# Fitting a nanobody to an aromatic face of ybiA

Exposed tryptophans pose a chemical puzzle. Their broad rings invite a greasy partner, but when histidines and charged side chains lie among them, covering the rings risks cutting polar groups off from water. That is the problem at this largely helical site on the Trifolium protein annotated as swarming motility protein ybiA.

The target sequence, possibly a single domain: MDELSPANPSEMVIPKFDGEIDAYWWVLCTEKYFKHWRTPDTYKMIVAGFAMKGPALTWWLHWYPRHQWVNWDAFAAIFLWKFKPEW

The starting nanobody: QVQLVESGGGLVQAGGSLRLSCAASGFTFSKAHLWWYRQAPGKEREWVAAIIPDSDKGTYADSVKGRFTISRDNAKNTVYLQMNSLKPEDTAVYYCNVEIDTPDGLYDSYWGQGTQVTVSA

The predicted pose of the binder on its target:
């Protein structure tokens, strides 16, 4: 059972998010990345923005400038609501 | 039209508690993102707490985490901020804000008039 080995170099980067993959899985992977690298709170939103592509990037470019002060917990809750599969 | 009416502010001694309410009308409350902000004299407005649609779990700025609790009552179209262990640095005008998703992927944002909270030493 080595599907998600911590020593795997691909686990050291955040997967790209396009709106099609599981948003909850993306958040969990990203939180593991933050814990591993001890990412400062002030950089977490920057790191998240670089992971966005396609429709998710379109959303990010409209949403983030008006919510720059939120912390990761607030972002994750809003993100999961926005990209939940019920659409 | 959208209306937001804050209440519950006042003067309280440090260590005390207050509960703010924001009564809302004119939109589908259960689908709104609900926010509390505050602004102290001479400072920029700052985020305090948020709660997303269909959730009982709030998120908080680090300065208030563990002391403040945001909640929503969809039956009463009201969002609350329970503020415990108040400190003089919590003195500010507290604002209710709602954000409502629009079909174009943007959102509409509405603000209340604010309620004064003063915490004496």
């Amino acid at each position: 059972m080595d599907e998600l080995s911590p020593a795997n170099p691909s686990e050291m980067v955040i997967p790209k998010f396009d709106g099609e993959i599981d948003a909850y899985w993306w958040v969990l992977c990203t939180e593991k990345y933050f814990k591993h690298w001890r990412t400062p709170d002030t950089y977490k939103m920057i790191v998240a923005g670089f992971a966005m592509k396609g429709p998710a990037l379109t959303w990010w470019l409209h949403w983030y400038p008006r919510h720059q002060w939120v912390n990761w917990d607030a972002f994750a809750a809003i993100f999961l609501w926005k990209f939940k599969p019920e659409w | 039209q959208v209306q937001l009416v804050e209440s519950g502010g006042g003067l309280v001694q440090a260590g005390g508690s207050l509960r703010l309410s924001c009564a809302a009308s004119g939109f589908t409350f259960s689908k709104a993102h609900l926010w509390w902000y505050r602004q102290a004299p001479g400072k920029e407005r700052e985020w305090v707490a948020a709660i997303i649609p269909d959730s009982d779990k709030g998120t908080y700025a680090d300065s208030v985490k563990g002391r403040f609790t945001i909640s929503r009552d969809n039956a009463k179209n009201t969002v609350y901020l329970q503020m415990n262990s108040l400190k003089p640095e919590d003195t500010a005008v507290y604002y209710c804000n709602v954000e409502i998703d629009t079909p174009d992927g943007l959102y509409d944002s509405y603000w209340g008039q604010g309620t004064q909270v003063t915490v004496s030493a």

Every structure and binding verdict here comes from computation rather than experiment. Each mutant is compared with the working design, the best one so far. Residues are numbered sequentially along each chain, not by an antibody scheme, and CDR1, CDR2 and CDR3 are the nanobody's binding loops.

## Ala105 and Phe106

With alanine in place of Gly105 and phenylalanine in place of Leu106, does the nanobody attach better? Yes, it is predicted to attach better.

In CDR3, Gly105 only grazes target Lys82, whereas Ala105 hydrogen-bonds to it through the backbone. Phe106 keeps leucine's contact with target His62 and also reaches Thr58. Alanine may steady the loop while the ring covers more surface, though their contributions cannot be separated. Both edits enter the working design.

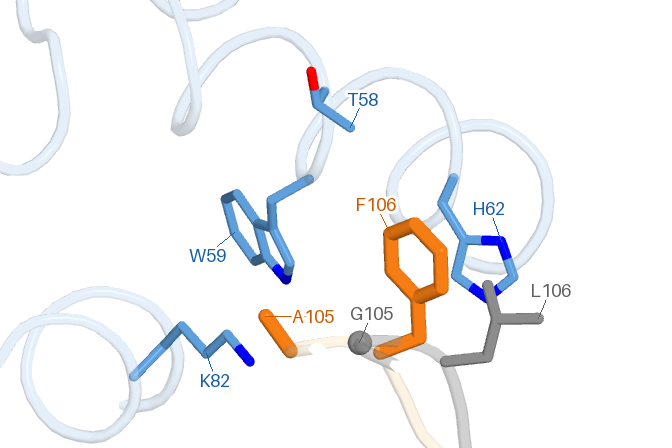
Ala105 and Phe106 near target Thr58, Trp59, His62 and Lys82, with old side chains gray, new ones orange and target residues blue. Here and below, any dashes link polar atoms that lie close in one sampled model; the text counts only contacts that most of the models share.

## Tyr35, Val52, Trp59 and Phe107

Suppose we put tyrosine in place of Trp35, valine in place of Ile52, tryptophan in place of Thr59 and phenylalanine in place of Tyr107. Is that an upgrade? Yes, a predicted upgrade.

In CDR1, Tyr35 trades target His67, Val70 and Ile78 for Trp69. That target ring also gains a hydrogen bond from binder Tyr37 and contact with binder Ala50, while framework Trp47 leaves target Val70, Asn71 and Ala74.

In CDR2, Val52 still touches target Ala77 and Ile78. The binder's new Trp59 keeps threonine's contacts with target Asp73 and Ala74, reaches Ala77 and hydrogen-bonds to Asp73. In CDR3, Phe107 adds target Arg66 to His62, Trp63 and His67. Rings that combine packing with hydrogen bonding plausibly suit this mixed surface. All four edits are carried forward.

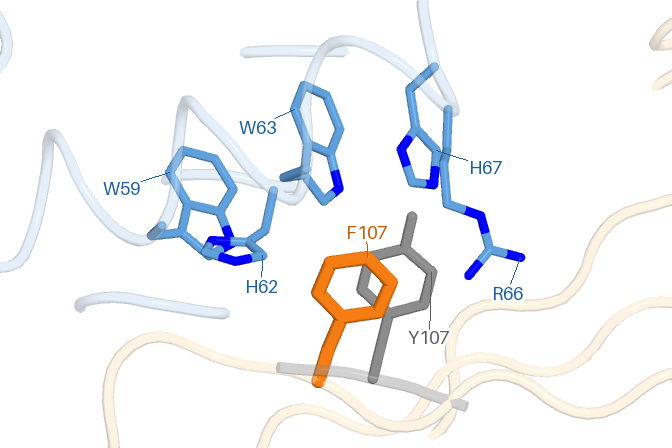
Phe107 among target Trp59, His62, Trp63, Arg66 and His67.

## Lys35, Gly101, Ile105 and Met106

Does a mutant with lysine in place of Tyr35, glycine in place of Asp101, isoleucine in place of Ala105 and methionine in place of Phe106 outperform the working design? No, it is predicted to underperform badly.

In the working design, Tyr35 rests on target Trp69, Asp101 on Lys82, Ala105 on the target's Thr58 and Trp59, and Phe106 on Thr58 and His62. The mutant cannot be placed reliably, so blaming the two lost rings is only a guess.

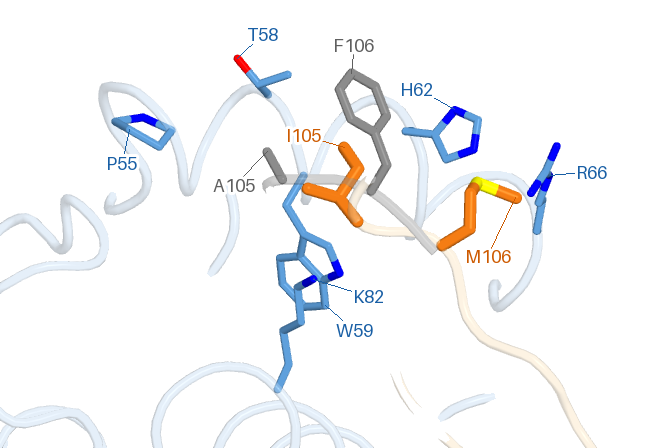
The Ile105 and Met106 edits, with target Thr58, Trp59, His62 and Lys82.

## Ser35, Glu101, Tyr106 and Arg109

Should we expect serine in place of Tyr35, glutamate in place of Asp101, tyrosine in place of Phe106 and arginine in place of Ser109 to leave binding intact? No, predicted binding changes greatly for the worse.

Little Ser35 scarcely reaches target Trp69, which loses its bond to binder Tyr37. Tyr106 retains only target His62. Where Ser109 hydrogen-bonds to target Arg66, arginine brings two positive charges together. A new salt bridge from Glu101 to target Lys82 apparently cannot compensate.

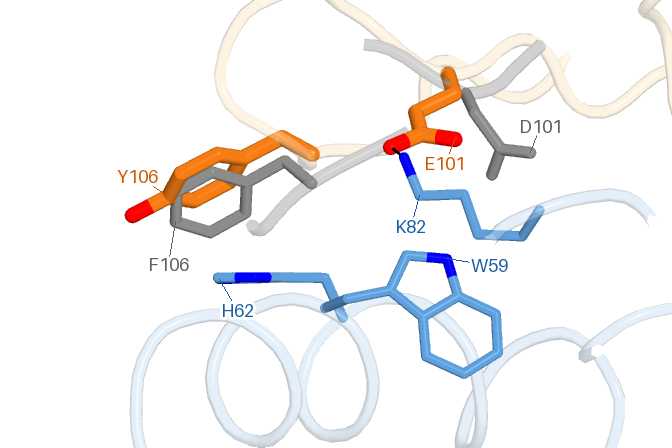
Tyr106 and Glu101 near target Trp59, His62 and Lys82, with the old binder laid onto the new pose.

## Leu53, Arg54, Ser105 and Pro107

What happens to affinity with leucine in place of Pro53, arginine in place of Asp54, serine in place of Ala105 and proline in place of Phe107? Computed affinity falls sharply.

Both CDR2 positions still touch target Trp81, but Ser105 leaves the target's Thr58 and Trp59, and Pro107 merely brushes His62 and Trp63. Lost CDR3 packing is a likely cost, and target Asp73 also loses its bonds to binder Lys57 and Trp59.

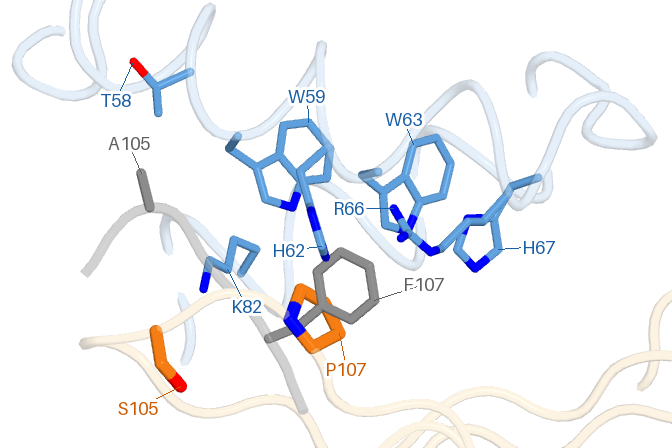
Pro107 and Ser105 near target Thr58, His62, Trp63 and Lys82.

## Arg35, Asn54, Asn107 and His109

Do arginine in place of Tyr35, asparagine in place of both Asp54 and Phe107, and histidine in place of Ser109 make a better binder? No, the prediction is a far worse one.

No trustworthy complex emerges. Polar side chains replace the rings that cover target Trp69 and the patch around Trp63, which may be a poor exchange on aromatic surfaces.

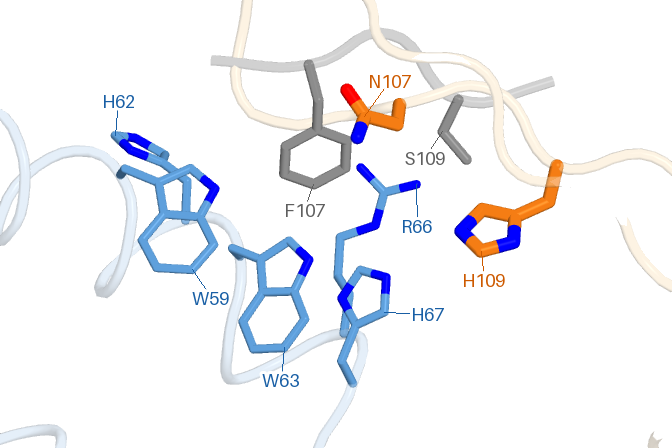
The Asn107 and His109 edits, with target His62, Trp63, Arg66 and His67.

## Leu50, Ser53, Asp107 and Tyr109

Does the nanobody attach better with leucine in place of Ala50, serine in place of Pro53, aspartate in place of Phe107 and tyrosine in place of Ser109? No, it is predicted to attach far less well.

The binder shifts. Ser53 stays on target Trp81, Asp107 forms a salt bridge with target Lys82, and Tyr109 takes over much of phenylalanine's patch. But Leu50 meets target Ala74 and Ile78 instead of Trp69, which also loses binder Tyr35 and Tyr37. Perhaps leucine is too bulky for that cluster.

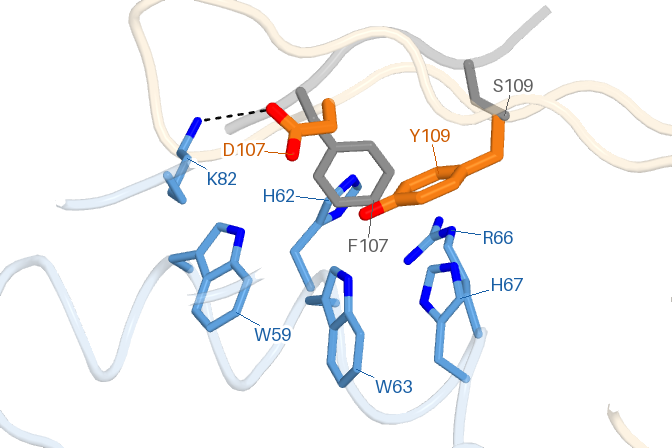
Asp107 and Tyr109 near target His62, Arg66, His67 and Lys82.

## Asp57 and Gly109

Would aspartate in place of Lys57 and glycine in place of Ser109 be an upgrade? No, a predicted downgrade.

Lys57's salt bridge to target Asp73 and Ser109's hydrogen bond to target Arg66 both vanish, and neither replacement finds a lasting partner. Binder Trp59 also loses its bond to Asp73. These polar links seem to matter even with every ring retained.

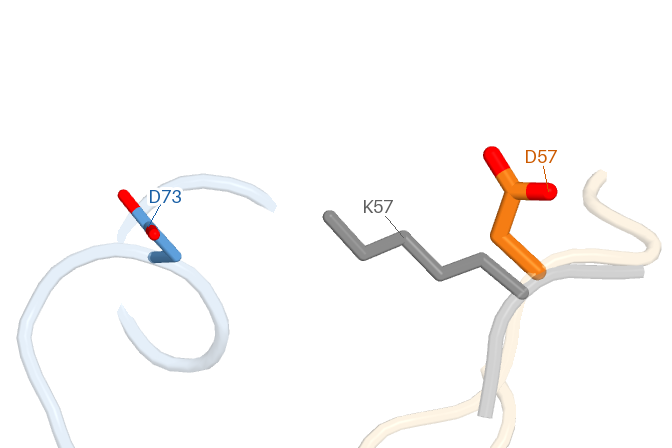
The Asp57 edit, with target Asp73.

## Tyr52, Leu54, Trp105 and Ser106

Is the working design outperformed with tyrosine in place of Val52, leucine in place of Asp54, tryptophan in place of Ala105 and serine in place of Phe106? No, the mutant's computed binding is far poorer.

Large rings may crowd the spots where Val52 meets target Ala77 and Ile78 and Ala105 meets target Thr58, while serine offers His62 little cover. The modelled placement is too uncertain to check this.

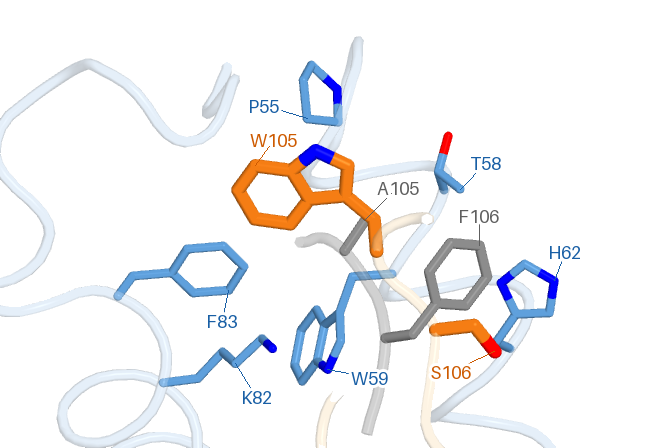
The Trp105 and Ser106 edits, with target Thr58, Trp59, His62 and Lys82.

## His53, Asp99, Ser105 and Ile107

Will histidine in place of Pro53, aspartate in place of Glu99, serine in place of Ala105 and isoleucine in place of Phe107 preserve binding or change it? They are expected to change it, much for the worse.

His53 keeps target Trp81, and Asp99 keeps the hydrogen bond to target His67. However, Ser105 loses target Trp59, and Ile107 gains that ring but gives up Arg66 and His67. Binder Tyr35 and Tyr37 also let go of target Trp69, suggesting that the damage spreads beyond the edited positions.

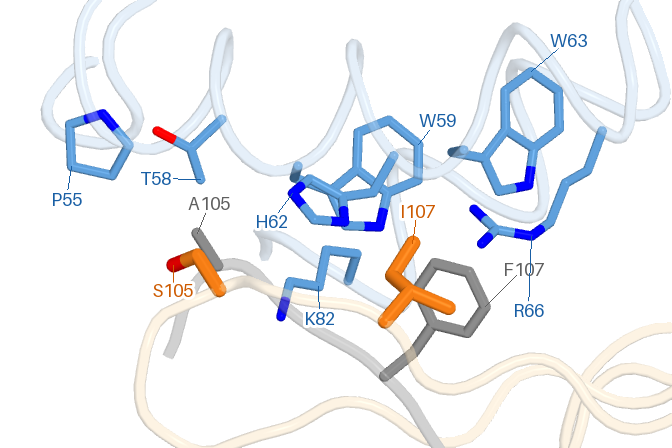
Ile107 and Ser105 near target Thr58, Trp59, His62 and Trp63.

## Ala52, Pro105, Leu106 and Arg109

How does affinity respond to alanine in place of Val52, proline in place of Ala105, leucine in place of Phe106 and arginine in place of Ser109? Predicted affinity drops steeply.

There is no dependable structure to inspect. Proline might distort the CDR3 backbone that holds target Lys82, the smaller side chains might pack less fully, and arginine might repel target Arg66.

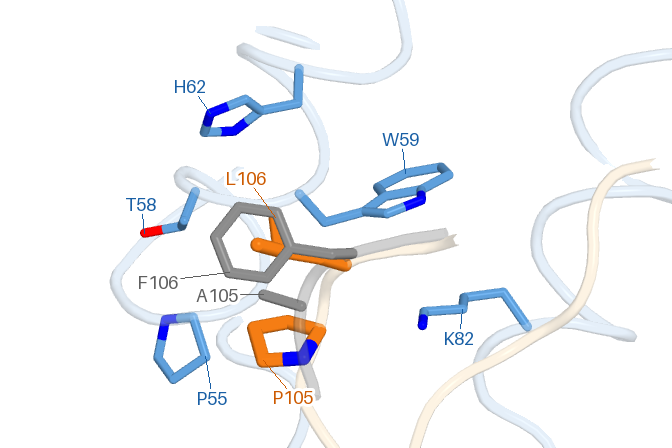
The Pro105 and Leu106 edits, with target Thr58, Trp59, His62 and Lys82.

## Lys99 and Gly102

Is this a better binder with lysine in place of Glu99 and glycine in place of Thr102? No, it is modelled as a much worse one.

In the working design's CDR3, Glu99 hydrogen-bonds to target His67, and Thr102's backbone to target Lys82. Reversing the charge and loosening the loop could undo both, though the mutant's position remains unresolved.

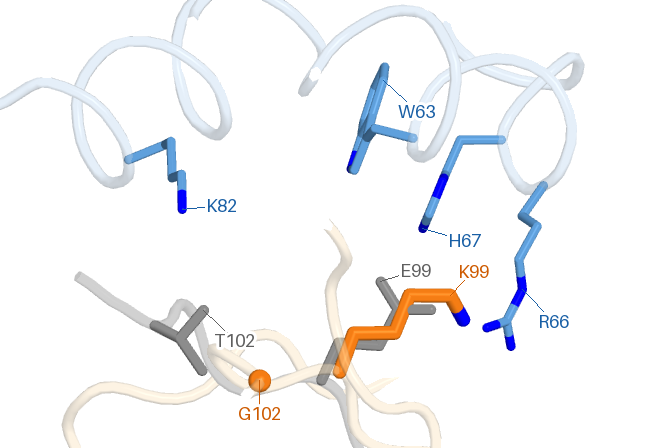
Lys99 and Gly102 laid onto the earlier design's pose, with target Trp63, Arg66, His67 and Lys82.

## Tyr59, Gln99, Gly101 and Ser105

Does attachment improve with tyrosine in place of binder Trp59, glutamine in place of Glu99, glycine in place of Asp101 and serine in place of Ala105? No, predicted attachment is far weaker.

Several edits look mild, but together they alter the partners of target Asp73, His67, Lys82 and Thr58, right across the site. Without a credible complex, contacts cannot explain the result.

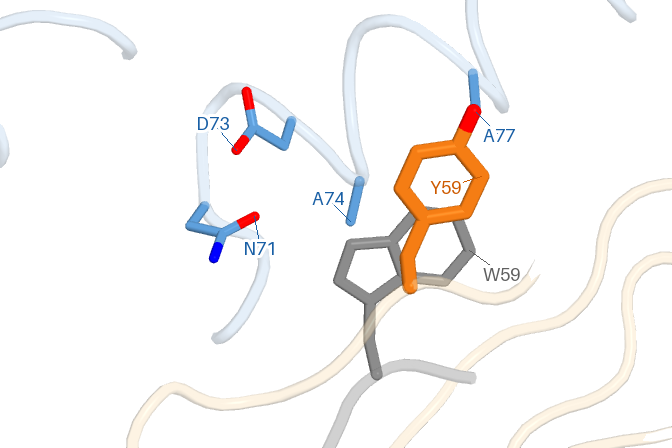
The Tyr59 edit, with target Asn71, Asp73, Ala74 and Ala77.

## Tyr33 and Tyr57

Suppose tyrosine goes in place of both His33 and Lys57. Is that an upgrade? No, a large computed downgrade.

In CDR1, Tyr33 keeps histidine's contacts with target Ile78 and Trp81 and adds a hydrogen bond to Lys82's backbone. Tyr57 finds no stable partner, so the salt bridge to target Asp73 goes, as do the hydrogen bonds from binder Trp59 and Thr102. The losses appear to outweigh the gains.

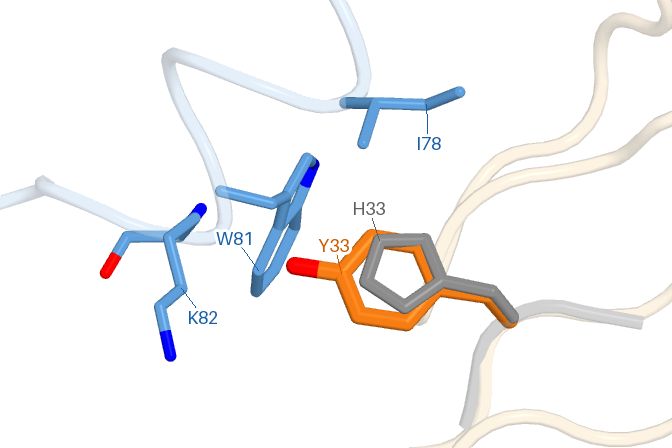
Tyr33 beside target Ile78, Trp81 and Lys82.

## Gln53, Leu99, Gly101 and Val106

Does a mutant with glutamine in place of Pro53, leucine in place of Glu99, glycine in place of Asp101 and valine in place of Phe106 outperform the working design? No, it is predicted to fall far short.

Its arrangement on the target is uncertain. Leucine's side chain cannot hydrogen-bond to target His67, and valine has less reach toward Thr58 and His62, so either could contribute.

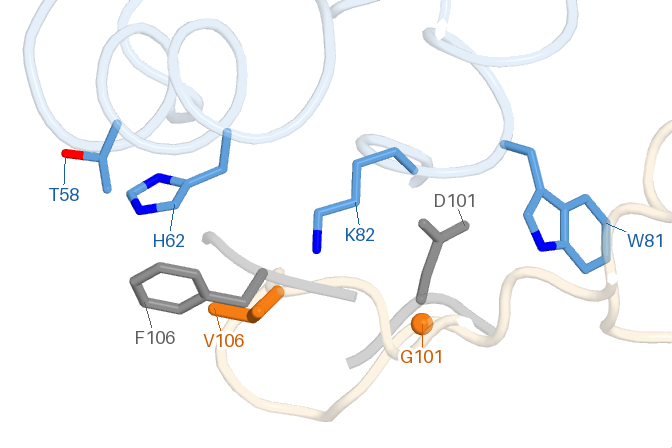
Val106 and Gly101 laid onto the earlier design's pose, with target Thr58, His62, Trp81 and Lys82.

## Gln53, Arg57, Ser101 and Pro104

Should binding stay intact with glutamine in place of Pro53, arginine in place of Lys57, serine in place of Asp101 and proline in place of Asp104? No, it is expected to worsen greatly.

Gln53 adds a backbone hydrogen bond to target Trp81, Arg57 keeps the salt bridge to target Asp73, and Ser101 bonds to target Lys82. Against that, Pro104 loses aspartate's backbone bond to Lys82, and binder Trp59 loses its bond to Asp73. Proline may strain CDR3, but the contacts only partly explain so large a drop.

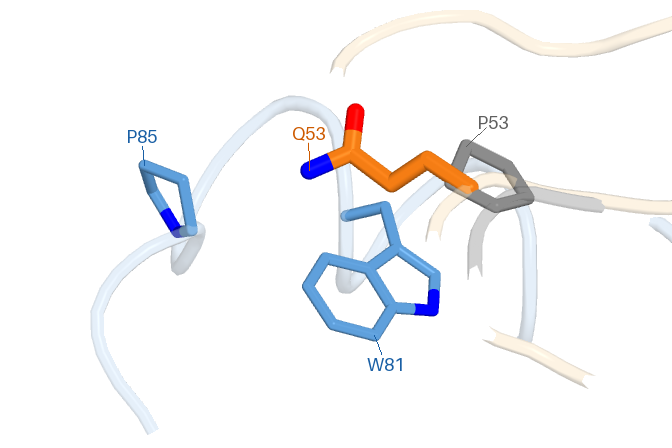
Gln53 beside target Trp81 and Pro85.

## What this target wants from a binder

The best design carries Tyr35, Val52, Trp59, Ala105, Phe106 and Phe107, all from the first two mutants. Its interface is modelled with confidence, and it is predicted to bind far better than the starting nanobody.

Its sequence: QVQLVESGGGLVQAGGSLRLSCAASGFTFSKAHLYWYRQAPGKEREWVAAIVPDSDKGWYADSVKGRFTISRDNAKNTVYLQMNSLKPEDTAVYYCNVEIDTPDAFFDSYWGQGTQVTVSA

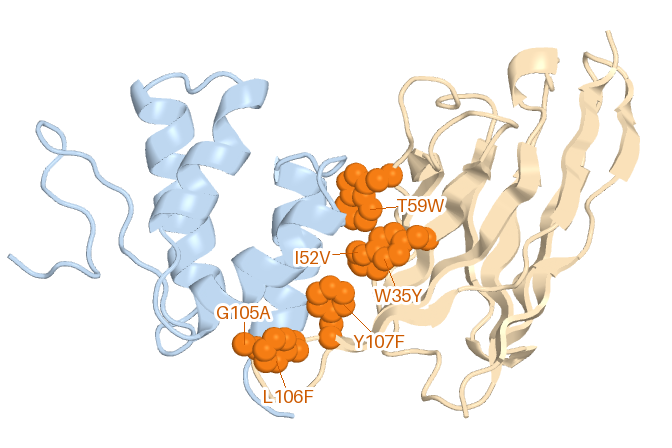
The whole final complex, with the target pale blue, the binder pale orange and side chains that differ from the start as orange spheres.

Because the edits come in groups, preferences at single positions are inferences. The predictions favor aromatic rings across the site: Phe106 on target Thr58 and His62, Phe107 on target His62, Trp63, Arg66 and His67, and binder Trp59 over target Asp73, Ala74 and Ala77. Binder Tyr35, Tyr37 and Trp47 gather around target Trp69, while binder Lys31, His33, Pro53 and Asp54 cover target Trp81. Between the rings, compact nonpolar side chains fit at binder positions 50, 52 and 105.

They also favor a partner for each of the main polar groups: Lys57 for target Asp73, Glu99 for target His67, Ser109 for target Arg66, and the CDR3 backbone at 102, 104 and 106 for target Lys82.

They disfavor mutants that strip the rings from binder positions 35, 106 or 107, enlarge the compact positions, put a positive charge beside target Arg66, or introduce glycine or proline into CDR3. In these models, an extra salt bridge to target Lys82 never rescues a mutant that gives up packing and hydrogen bonds elsewhere.